Interviewer: The target is ribonuclease VapC from Actinomycetes, and the sequence shown may be only one domain of it.
Target: MTALFIDSNIALYAVGGPHRHKAACRDILEAATAGTVTLHASVELIQEVLHHRLRIDDRETAVAAARWLTDLCTVHPFTEDVARQMLELVATMNIRGRDAVHAATALAAGFDQIVTVDPNLAVPGLTIYPSRDSLATHLTRRRPRRRSPPPTGPPMTDRLHHRRRH
Starting binder: MREGYRALYELMKPHVRRQAARLRAARANGTPFSERSKEALERDKEFLKREAGYTDDELNSDDDRR

Folding the sequences together gives this model.
Amino acid sequence: MTALFIDSNIALYAVGGPHRHKAACRDILEAATAGTVTLHASVELIQEVLHHRLRIDDRETAVAAARWLTDLCTVHPFTEDVARQMLELVATMNIRGRDAVHAATALAAGFDQIVTVDPNLAVPGLTIYPSRDSLATHLTRRRPRRRSPPPTGPPMTDRLHHRRRH
Amino acid sequence: MREGYRALYELMKPHVRRQAARLRAARANGTPFSERSKEALERDKEFLKREAGYTDDELNSDDDRR
Repeated sequence: MTALFIDSNIALYAVGGPHRHKAACRDILEAATAGTVTLHASVELIQEVLHHRLRIDDRETAVAAARWLTDLCTVHPFTEDVARQMLELVATMNIRGRDAVHAATALAAGFDQIVTVDPNLAVPGLTIYPSRDSLATHLTRRRPRRRSPPPTGPPMTDRLHHRRRH
Repeated sequence: MREGYRALYELMKPHVRRQAARLRAARANGTPFSERSKEALERDKEFLKREAGYTDDELNSDDDRR
């Protein structure tokens, strides 16, 4: 079963209002609810979703959304090693602190790809998936979600994704 | 159902239905199902029934009436 490490915007766009990435982000979460992929996330994703939803939802609904995502995803811890890697990334790359938590957590969990629409999450050892061009193509040519490929496999079928950096 | 929350409820419903089916299968086969997952399922069912107006049949719940 394909394991996908996601950043917080995947969840936020899937649950949120109209946005150009909403449909693709919903497809990813729907594949997880159908059991065709597994989702992995940092604790930071849970905190960001809760923070964002508390600003716009009643408290009970905001907590329910965050709890559901905690149960839907395999949530990886924010350890001292993750914090050290986060700081190294911020010191050497053009990346925000919260984004660096996602990247560092993904690396610590053994992922070489992160599912995101933010190219700044492409750091040493971690490529983004789908690439910005692939995501735009996917969004304009909507396809029913099917069994997702392994991160190293050819399909997200018929999609342009690469296991190697350019 | 609150319209502004429709996206959340629509994503939660199939997950709840799948977890309910998994619990039924585990009970039928005599296999374990984690306590954390049971608690999450009960919590999410109650939330969806209260806030989105889903029925036990829609959620595949074993809720009994008193």
Everything said here about structure or binding is computed, not observed in an experiment. Take R18D/R43G/R50I first: does this variant enhance binding of the binder to the target?

Designer: No, it is predicted to reduce binding, and by a large margin. In the working design, R18 on helix 1 lies against the target's A34 and G35. On helix 2, R43 packs along R67 and forms a salt bridge with D71, while R50 forms one with E60. The variant's modelled pose is too uncertain to read new contacts from. Losing positive charge opposite D71 and E60 probably hurts, but three replacements came together, so none can be singled out. The starting design stays.

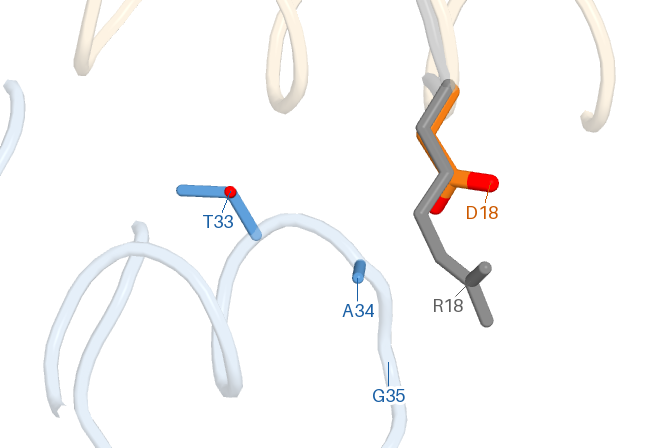
R18D, with the variant laid onto the earlier design's pose, near target residues T33, A34 and G35; the old side chain is gray, the new one orange and the target's residues blue. Dashes in these pictures mark polar contacts in a single prediction; some don't hold up in repeat predictions, and the text doesn't count them.

Interviewer: Next is R2K, in the loop before helix 1. What is the expected affinity change?

Designer: None to speak of. R2 forms a salt bridge with the target's D58, and K2 forms the same one. Both side chains are long and positively charged, which likely explains why the model sees them as interchangeable. The working design keeps R2.

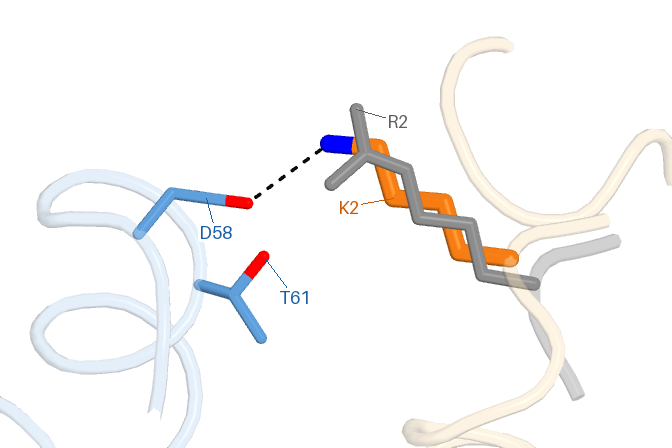
R2K beside target residues D58 and T61.

Interviewer: Hypothetically, would R43D make this binder worse at binding the target, or better?

Designer: Worse, by prediction. R43 packs on the target's R67 and pairs with D71. For D43 the model gives no dependable placement, so its contacts can't be described. The likely trouble is charge: an acidic side chain can't replace the salt bridge to D71 and would tend to be repelled by it. This replacement was made alone, so the loss belongs to position 43. R43 remains.

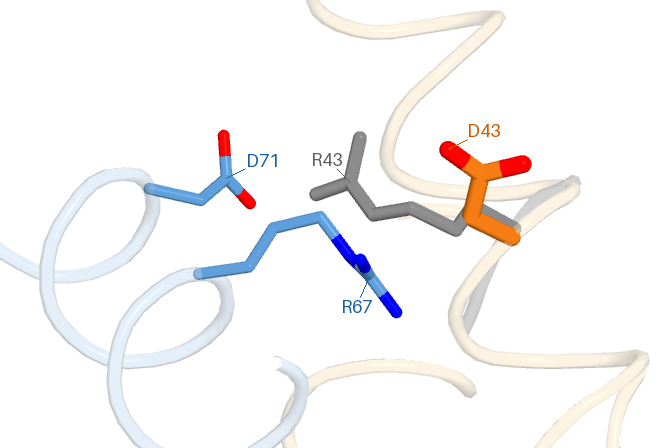
R43D beside target residues R67 and D71.

Interviewer: Rank R2Y/Y5L/R43K against the working design: which binds the target more strongly?

Designer: Neither; they are predicted to be equivalent. Y2 loses R2's salt bridge with D58 and finds no lasting partner. Y5, on helix 1, packs on the target's D57 and T61, whereas L5 only grazes T61. K43 still lies along R67 but no longer pairs with D71. Elsewhere, A7 and H15 lose hydrogen bonds to R26 and W68, while the binder's D44 gains a salt bridge with R67 and F47 reaches E60. Perhaps the gains offset the losses, but the contacts don't settle it. The variant is not carried forward.

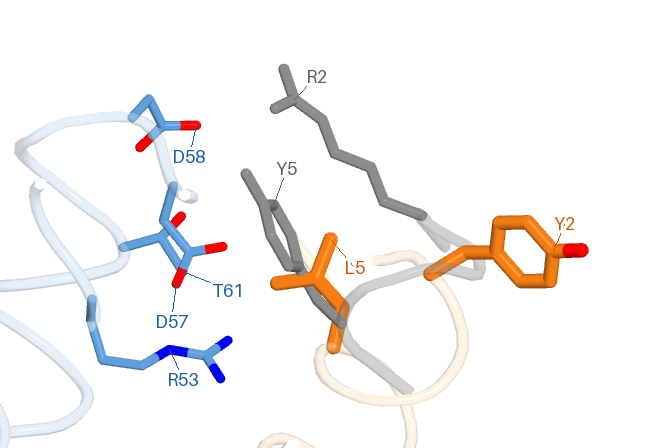
R2Y and Y5L near target residues R53, D57, D58 and T61.

Interviewer: Now H15W, on helix 1. Does it damage binding to the target?

Designer: It doesn't; binding is predicted to improve. H15 packs on the target's T33, W68 and L72 and hydrogen-bonds to W68. W15 gives up that hydrogen bond but keeps all three packing contacts and adds D71. The larger aromatic surface probably more than repays the lost bond, even though L11 lets go of E30. W15 joins the working design.

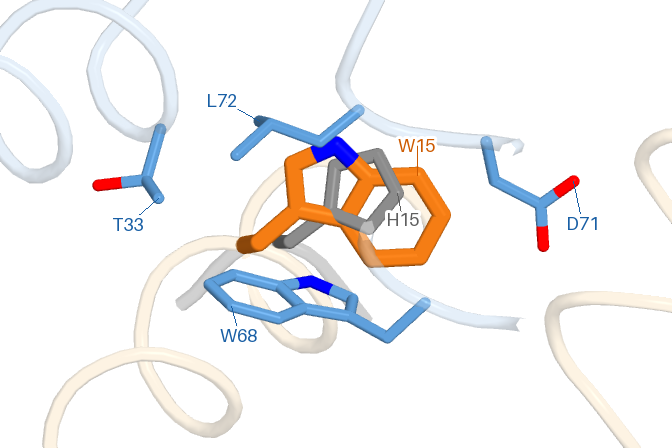
H15W among target residues T33, W68, D71 and L72.

Interviewer: What about D64A/R66Q, in the tail at the binder's C-terminal end? Does that variant enhance binding?

Designer: No, binding is predicted to be unaltered. None of the four side chains, old or new, holds a steady contact with the target, which fits the lack of effect. There are small shifts elsewhere: L11 regains E30, and R18 loses a hydrogen bond to the backbone of A34. The tail stays as it was.

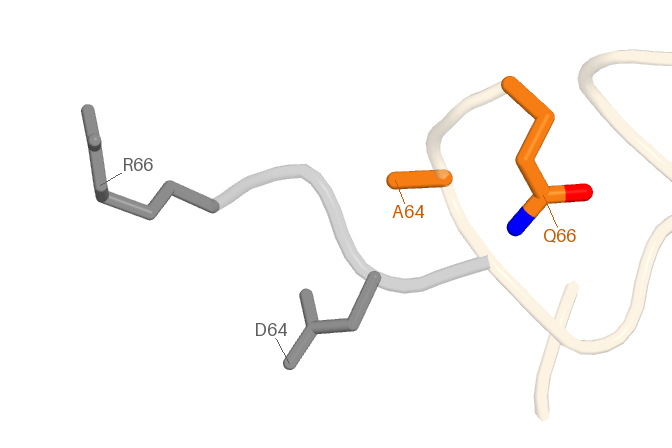
D64A and R66Q, with the old binder laid onto the new pose and no target residue close enough to be drawn.

Interviewer: A7V/M12F/D63S puts two replacements on helix 1 and one in the tail. What is the expected affinity change?

Designer: A decrease. A7 packs on the target's V15; V7 touches K22 instead. F12 still packs on W68, as M12 does, and position 63 has no steady contact either way. L11 trades L29 for E30, and R18 comes away from A34. The shift at position 7 is a plausible cause, but this variant can't separate it from M12F. The working design is unchanged.

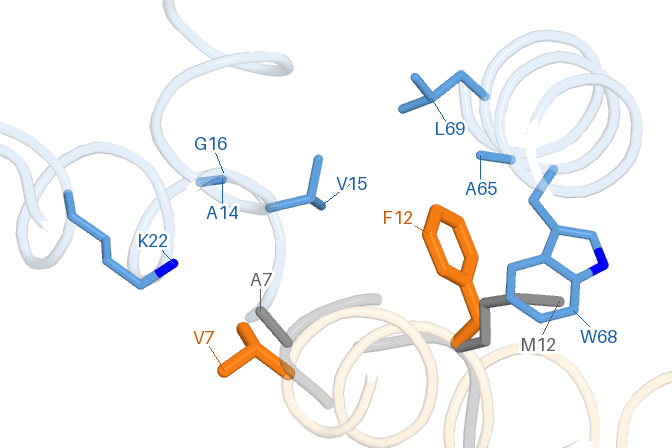
A7V and M12F near target residues A14, V15, G16, K22, A65, W68 and L69.

Interviewer: Then take position 7 alone. Would A7Y make the binder worse or better?

Designer: Worse, the model expects. Y7 leaves V15 and packs on K22, the same move V7 makes. Alanine is small enough to sit against V15, and a bulky side chain probably can't take its place there. A7 stays.

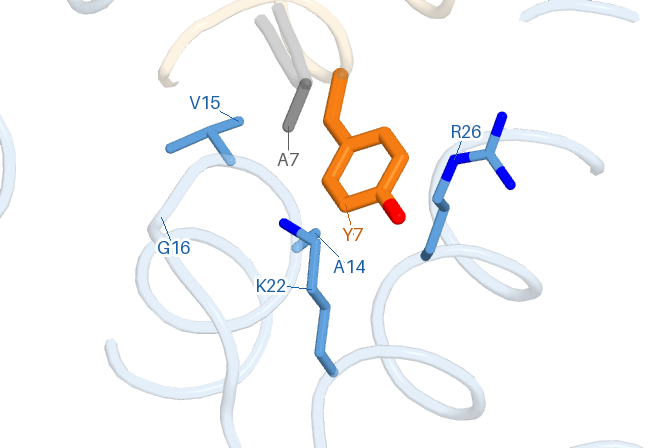
A7Y near target residues A14, V15, G16, K22 and R26.

Interviewer: Rank D44H, on helix 2, against the working design. Which is the stronger binder?

Designer: The variant appears stronger in the predictions. D44 sits close to the target's D71, an unfavorable pairing of two negative charges. H44 removes that clash, hydrogen-bonds to D71 and packs on R67 and W68. There are costs: R43 loses its salt bridge with D71, and W15 loses L72. L11 gains V15, however, and R18 gains a hydrogen bond to the backbone of T33. H44 is carried forward.

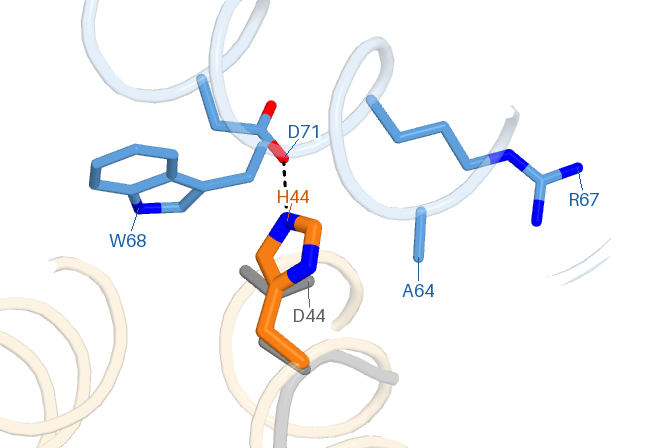
D44H near target residues A64, R67, W68 and D71.

Interviewer: G4R/A7S changes two positions near the start of helix 1. Does it damage binding?

Designer: It doesn't; the modelled binding improves. G4 has only slight contact with V15 and R53. R4 forms a salt bridge with the target's D57 and a hydrogen bond to the backbone of I56. S7 keeps A7's packing on V15 and its backbone hydrogen bond to R26, and adds a hydrogen bond to K22. L8 exchanges W68 for V15. Both replacements add polar contacts, a likely source of the gain, though their shares can't be separated. Both are carried forward.

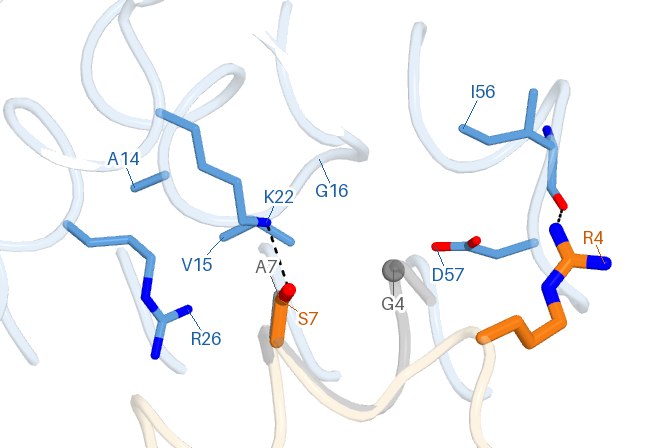
G4R and A7S, with the old binder laid onto the new pose, near target residues A14, V15, G16, K22, R26, I56 and D57.

Interviewer: Does R2K/Y5N/P14A, on the loop and helix 1, enhance binding?

Designer: Yes, it is predicted to enhance binding. K2 keeps the salt bridge with D58. Y5 packs on D57 and T61 and hydrogen-bonds to D58; N5 instead hydrogen-bonds to R53 and D57. The binder's P14 packs on T33, while its replacement, A14, makes only slight contact there. Elsewhere, L8 regains W68, L11 regains E30 and R18 gains T33. R2K made no difference on its own earlier, but that doesn't show which of the others matters here. All three enter the working design.

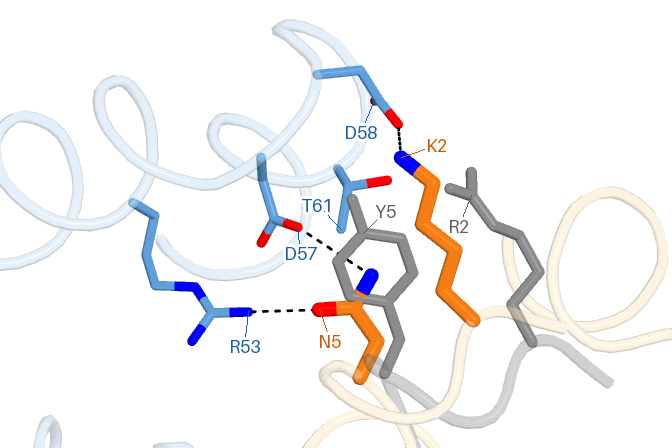
R2K and Y5N near target residues R53, D57, D58 and T61.

Interviewer: Back to helix 2 with H44R. What is the expected affinity change?

Designer: A decrease. H44 packs on R67 and W68 and hydrogen-bonds to D71. R44 keeps W68 and makes a salt bridge with D71, but loses the packing on R67. Arginine's full positive charge is probably unwelcome so near the target's own arginine. H44 stays.

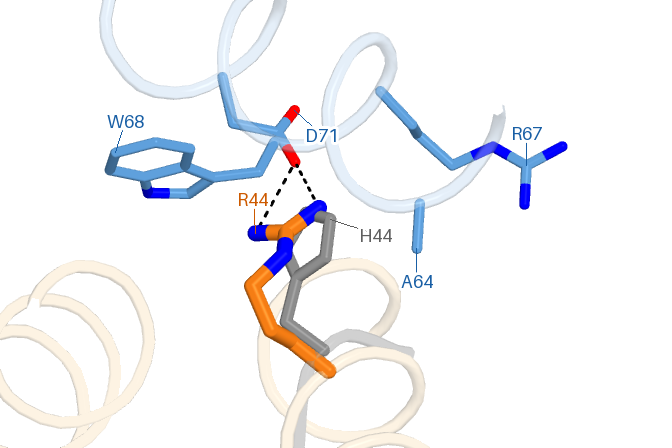
H44R near target residues A64, R67, W68 and D71.

Interviewer: Hypothetically, would L8Q/M12H/R18N, all on helix 1, make the binder worse or better?

Designer: Much worse, by prediction. Yet the contact lists barely change: Q8 still touches V15, A65 and W68, and H12 still touches W68. N18 keeps T33 but hydrogen-bonds to its backbone rather than to that of A34. The likely problem is polarity, since Q8 and H12 put polar groups where L8 and M12 offer greasy surface. The three can't be ranked, and none is kept.

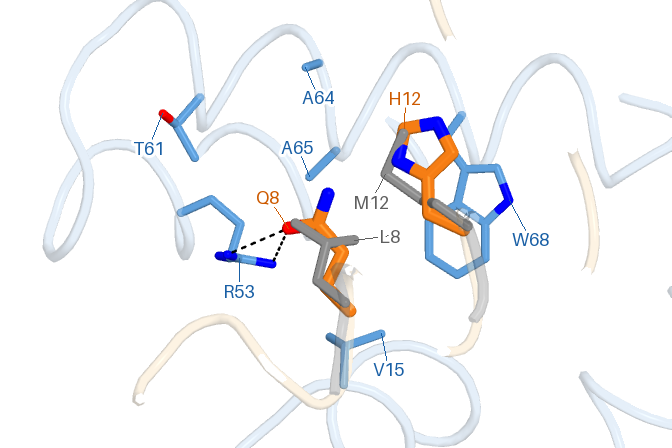
L8Q and M12H near target residues V15, R53, T61, A64, A65 and W68.

Interviewer: Rank K2R/L11W/H44F against the working design. Which binds more strongly?

Designer: The working design, by a large predicted margin. R2 finds no steady partner here, though arginine paired with D58 in the starting design. W11 keeps most of L11's neighbors and adds R26, but its contact with the target's A14 changes from packing to a backbone hydrogen bond. F44 keeps R67 and W68 but can't replace H44's hydrogen bond to D71. Meanwhile S7 loses its packing on V15 and its bond to K22. Tryptophan's bulk may be disturbing the helix's fit, but the blame can't be assigned. The variant is dropped.

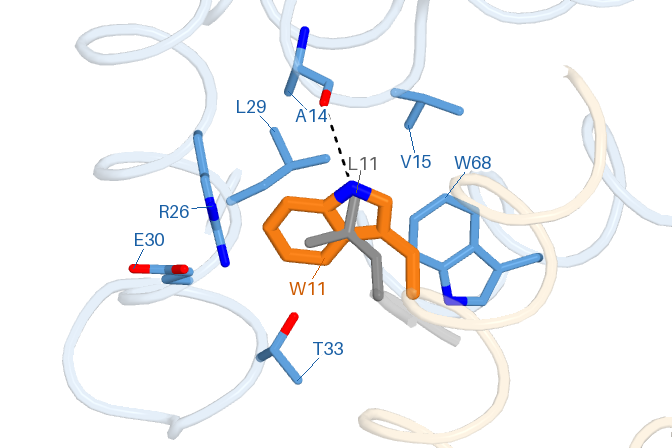
L11W near target residues A14, V15, R26, L29, E30, T33 and W68.

Interviewer: Does E10I/L11W/F47L damage binding to the target?

Designer: It does; predicted binding suffers badly. E10 makes a salt bridge with the target's R26, and I10, having no charge, makes no steady contact. W11 again gains R26 and loses A14, and S7 again loses V15 packing and K22. On helix 2, F47 packs on T61 and A64, while the smaller L47 reaches only A64. N5 also loses D57. Each change could contribute, and the variant doesn't divide the loss among them. The working design stands.

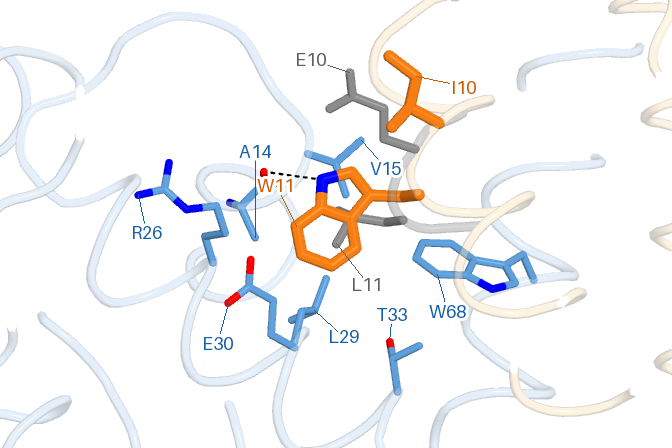
E10I and L11W near target residues A14, V15, R26, L29, E30, T33 and W68.

Interviewer: L8N changes position 8 alone. Does it enhance binding?

Designer: No, it is predicted to reduce binding. L8 packs on V15, A65 and W68. N8 keeps V15 and gains hydrogen bonds to its backbone and to R26, but loses A65 and W68. K2 and S7 also lose their bonds to D58 and K22. The new polar contacts apparently don't make up for the lost hydrophobic packing. L8 stays.

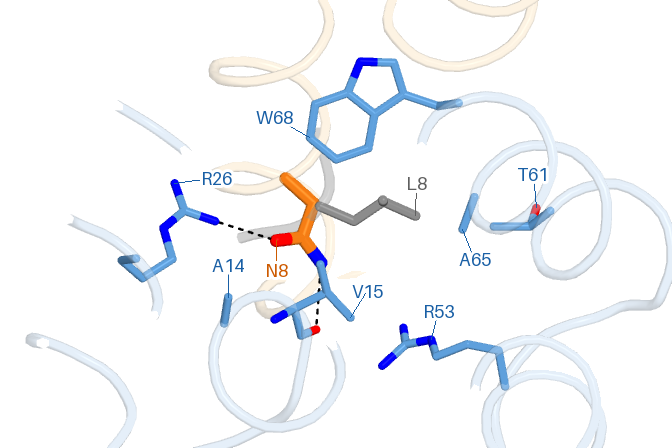
L8N near target residues A14, V15, R26, R53, T61, A65 and W68.

Interviewer: What affinity change is expected for N5K/M12W/F47R?

Designer: A large decrease. The working design has N5 hydrogen-bonded to R53 and D57, M12 on W68, and F47 on T61 and A64. The variant's pose is too uncertain to show what replaces them. A charged arginine seems a poor substitute for F47's aromatic packing, but the three effects can't be separated. Nothing is carried forward.

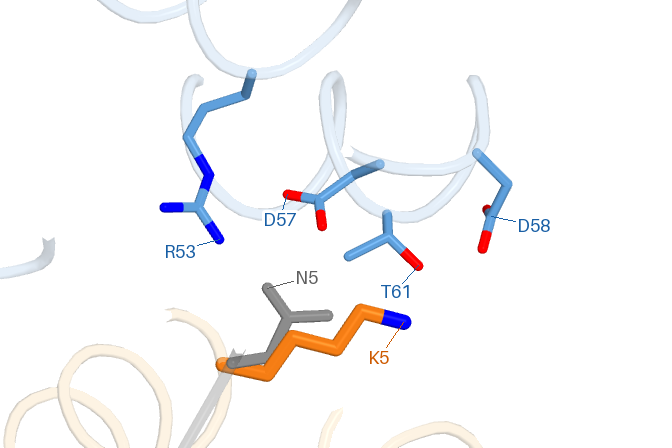
N5K near target residues R53, D57, D58 and T61.

Interviewer: Would L8P make the binder worse or better?

Designer: Much worse, according to the model. P8 keeps only V15, and the damage spreads: R4 loses I56, and N5 loses both R53 and D57. Proline often disrupts a helix from within, which would fit these losses along helix 1. New contacts from R43 to D71 and F47 to E60 don't rescue it. L8 stays.

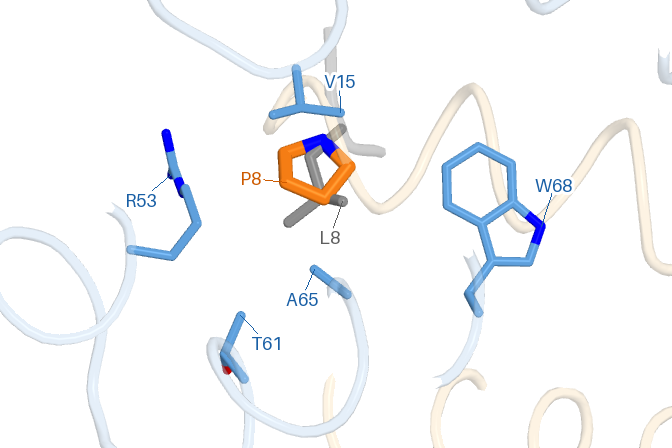
L8P near target residues V15, R53, T61, A65 and W68.

Interviewer: Rank W15S against the working design: which is stronger?

Designer: The working design is predicted to bind more strongly. W15 packs on W68 and D71. S15 still touches W68 and hydrogen-bonds to it, but loses D71. The small side chain likely covers too little surface, and the hydrogen bond doesn't compensate. W15 stays.

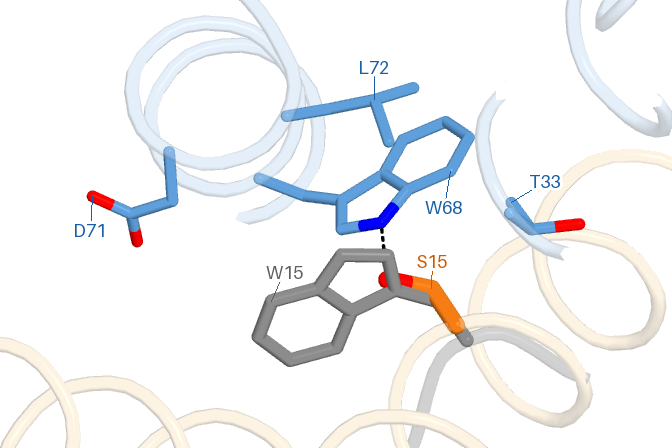
W15S near target residues T33, W68, D71 and L72.

Interviewer: So which design comes out best overall?

Designer: The one carrying R2K/G4R/Y5N/A7S/P14A/H15W/D44H, predicted to bind far more strongly than the starting design.
Final binder: MKERNRSLYELMKAWVRRQAARLRAARANGTPFSERSKEALERHKEFLKREAGYTDDELNSDDDRR

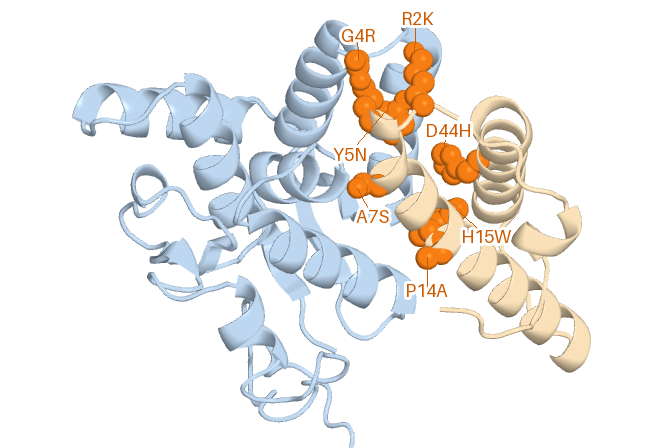
The whole final complex, with the target in pale blue, the binder in pale orange and the side chains that differ from the start as orange spheres.

Interviewer: What does this target want from a binder?

Designer: The predictions favor a greasy stripe on helix 1, edged with matched charges. L8 is the clearest case: asparagine and proline each lose on their own, and glutamine loses in a group. L11 and M12 also look worth keeping, though they were only ever changed alongside other positions. Position 15 wants a broad aromatic side chain over W68, with tryptophan favored over histidine and serine. Position 7 wants something small against V15: tyrosine fails alone, valine fails in a group, and serine arrives in a group that improves.

Around that stripe, charge and polarity should answer the target. Position 2 suits lysine or arginine facing D58, while R4 and N5 add polar contacts around R53 to D57, though their separate worth is untested. E10 facing R26 and R50 facing E60 are sensible to keep, with the same doubt. On helix 2, R43 should not become acidic. Position 44 favors histidine, which serves R67, W68 and D71 together, over aspartate or arginine. F47 seems best left aromatic, though its replacements were never tried alone.

What to avoid is bulk at position 7, polar side chains or proline at position 8, and like charges facing each other near D71 and R67. Keeping a contact is not enough, either: some variants keep most of theirs and are still predicted to bind far worse.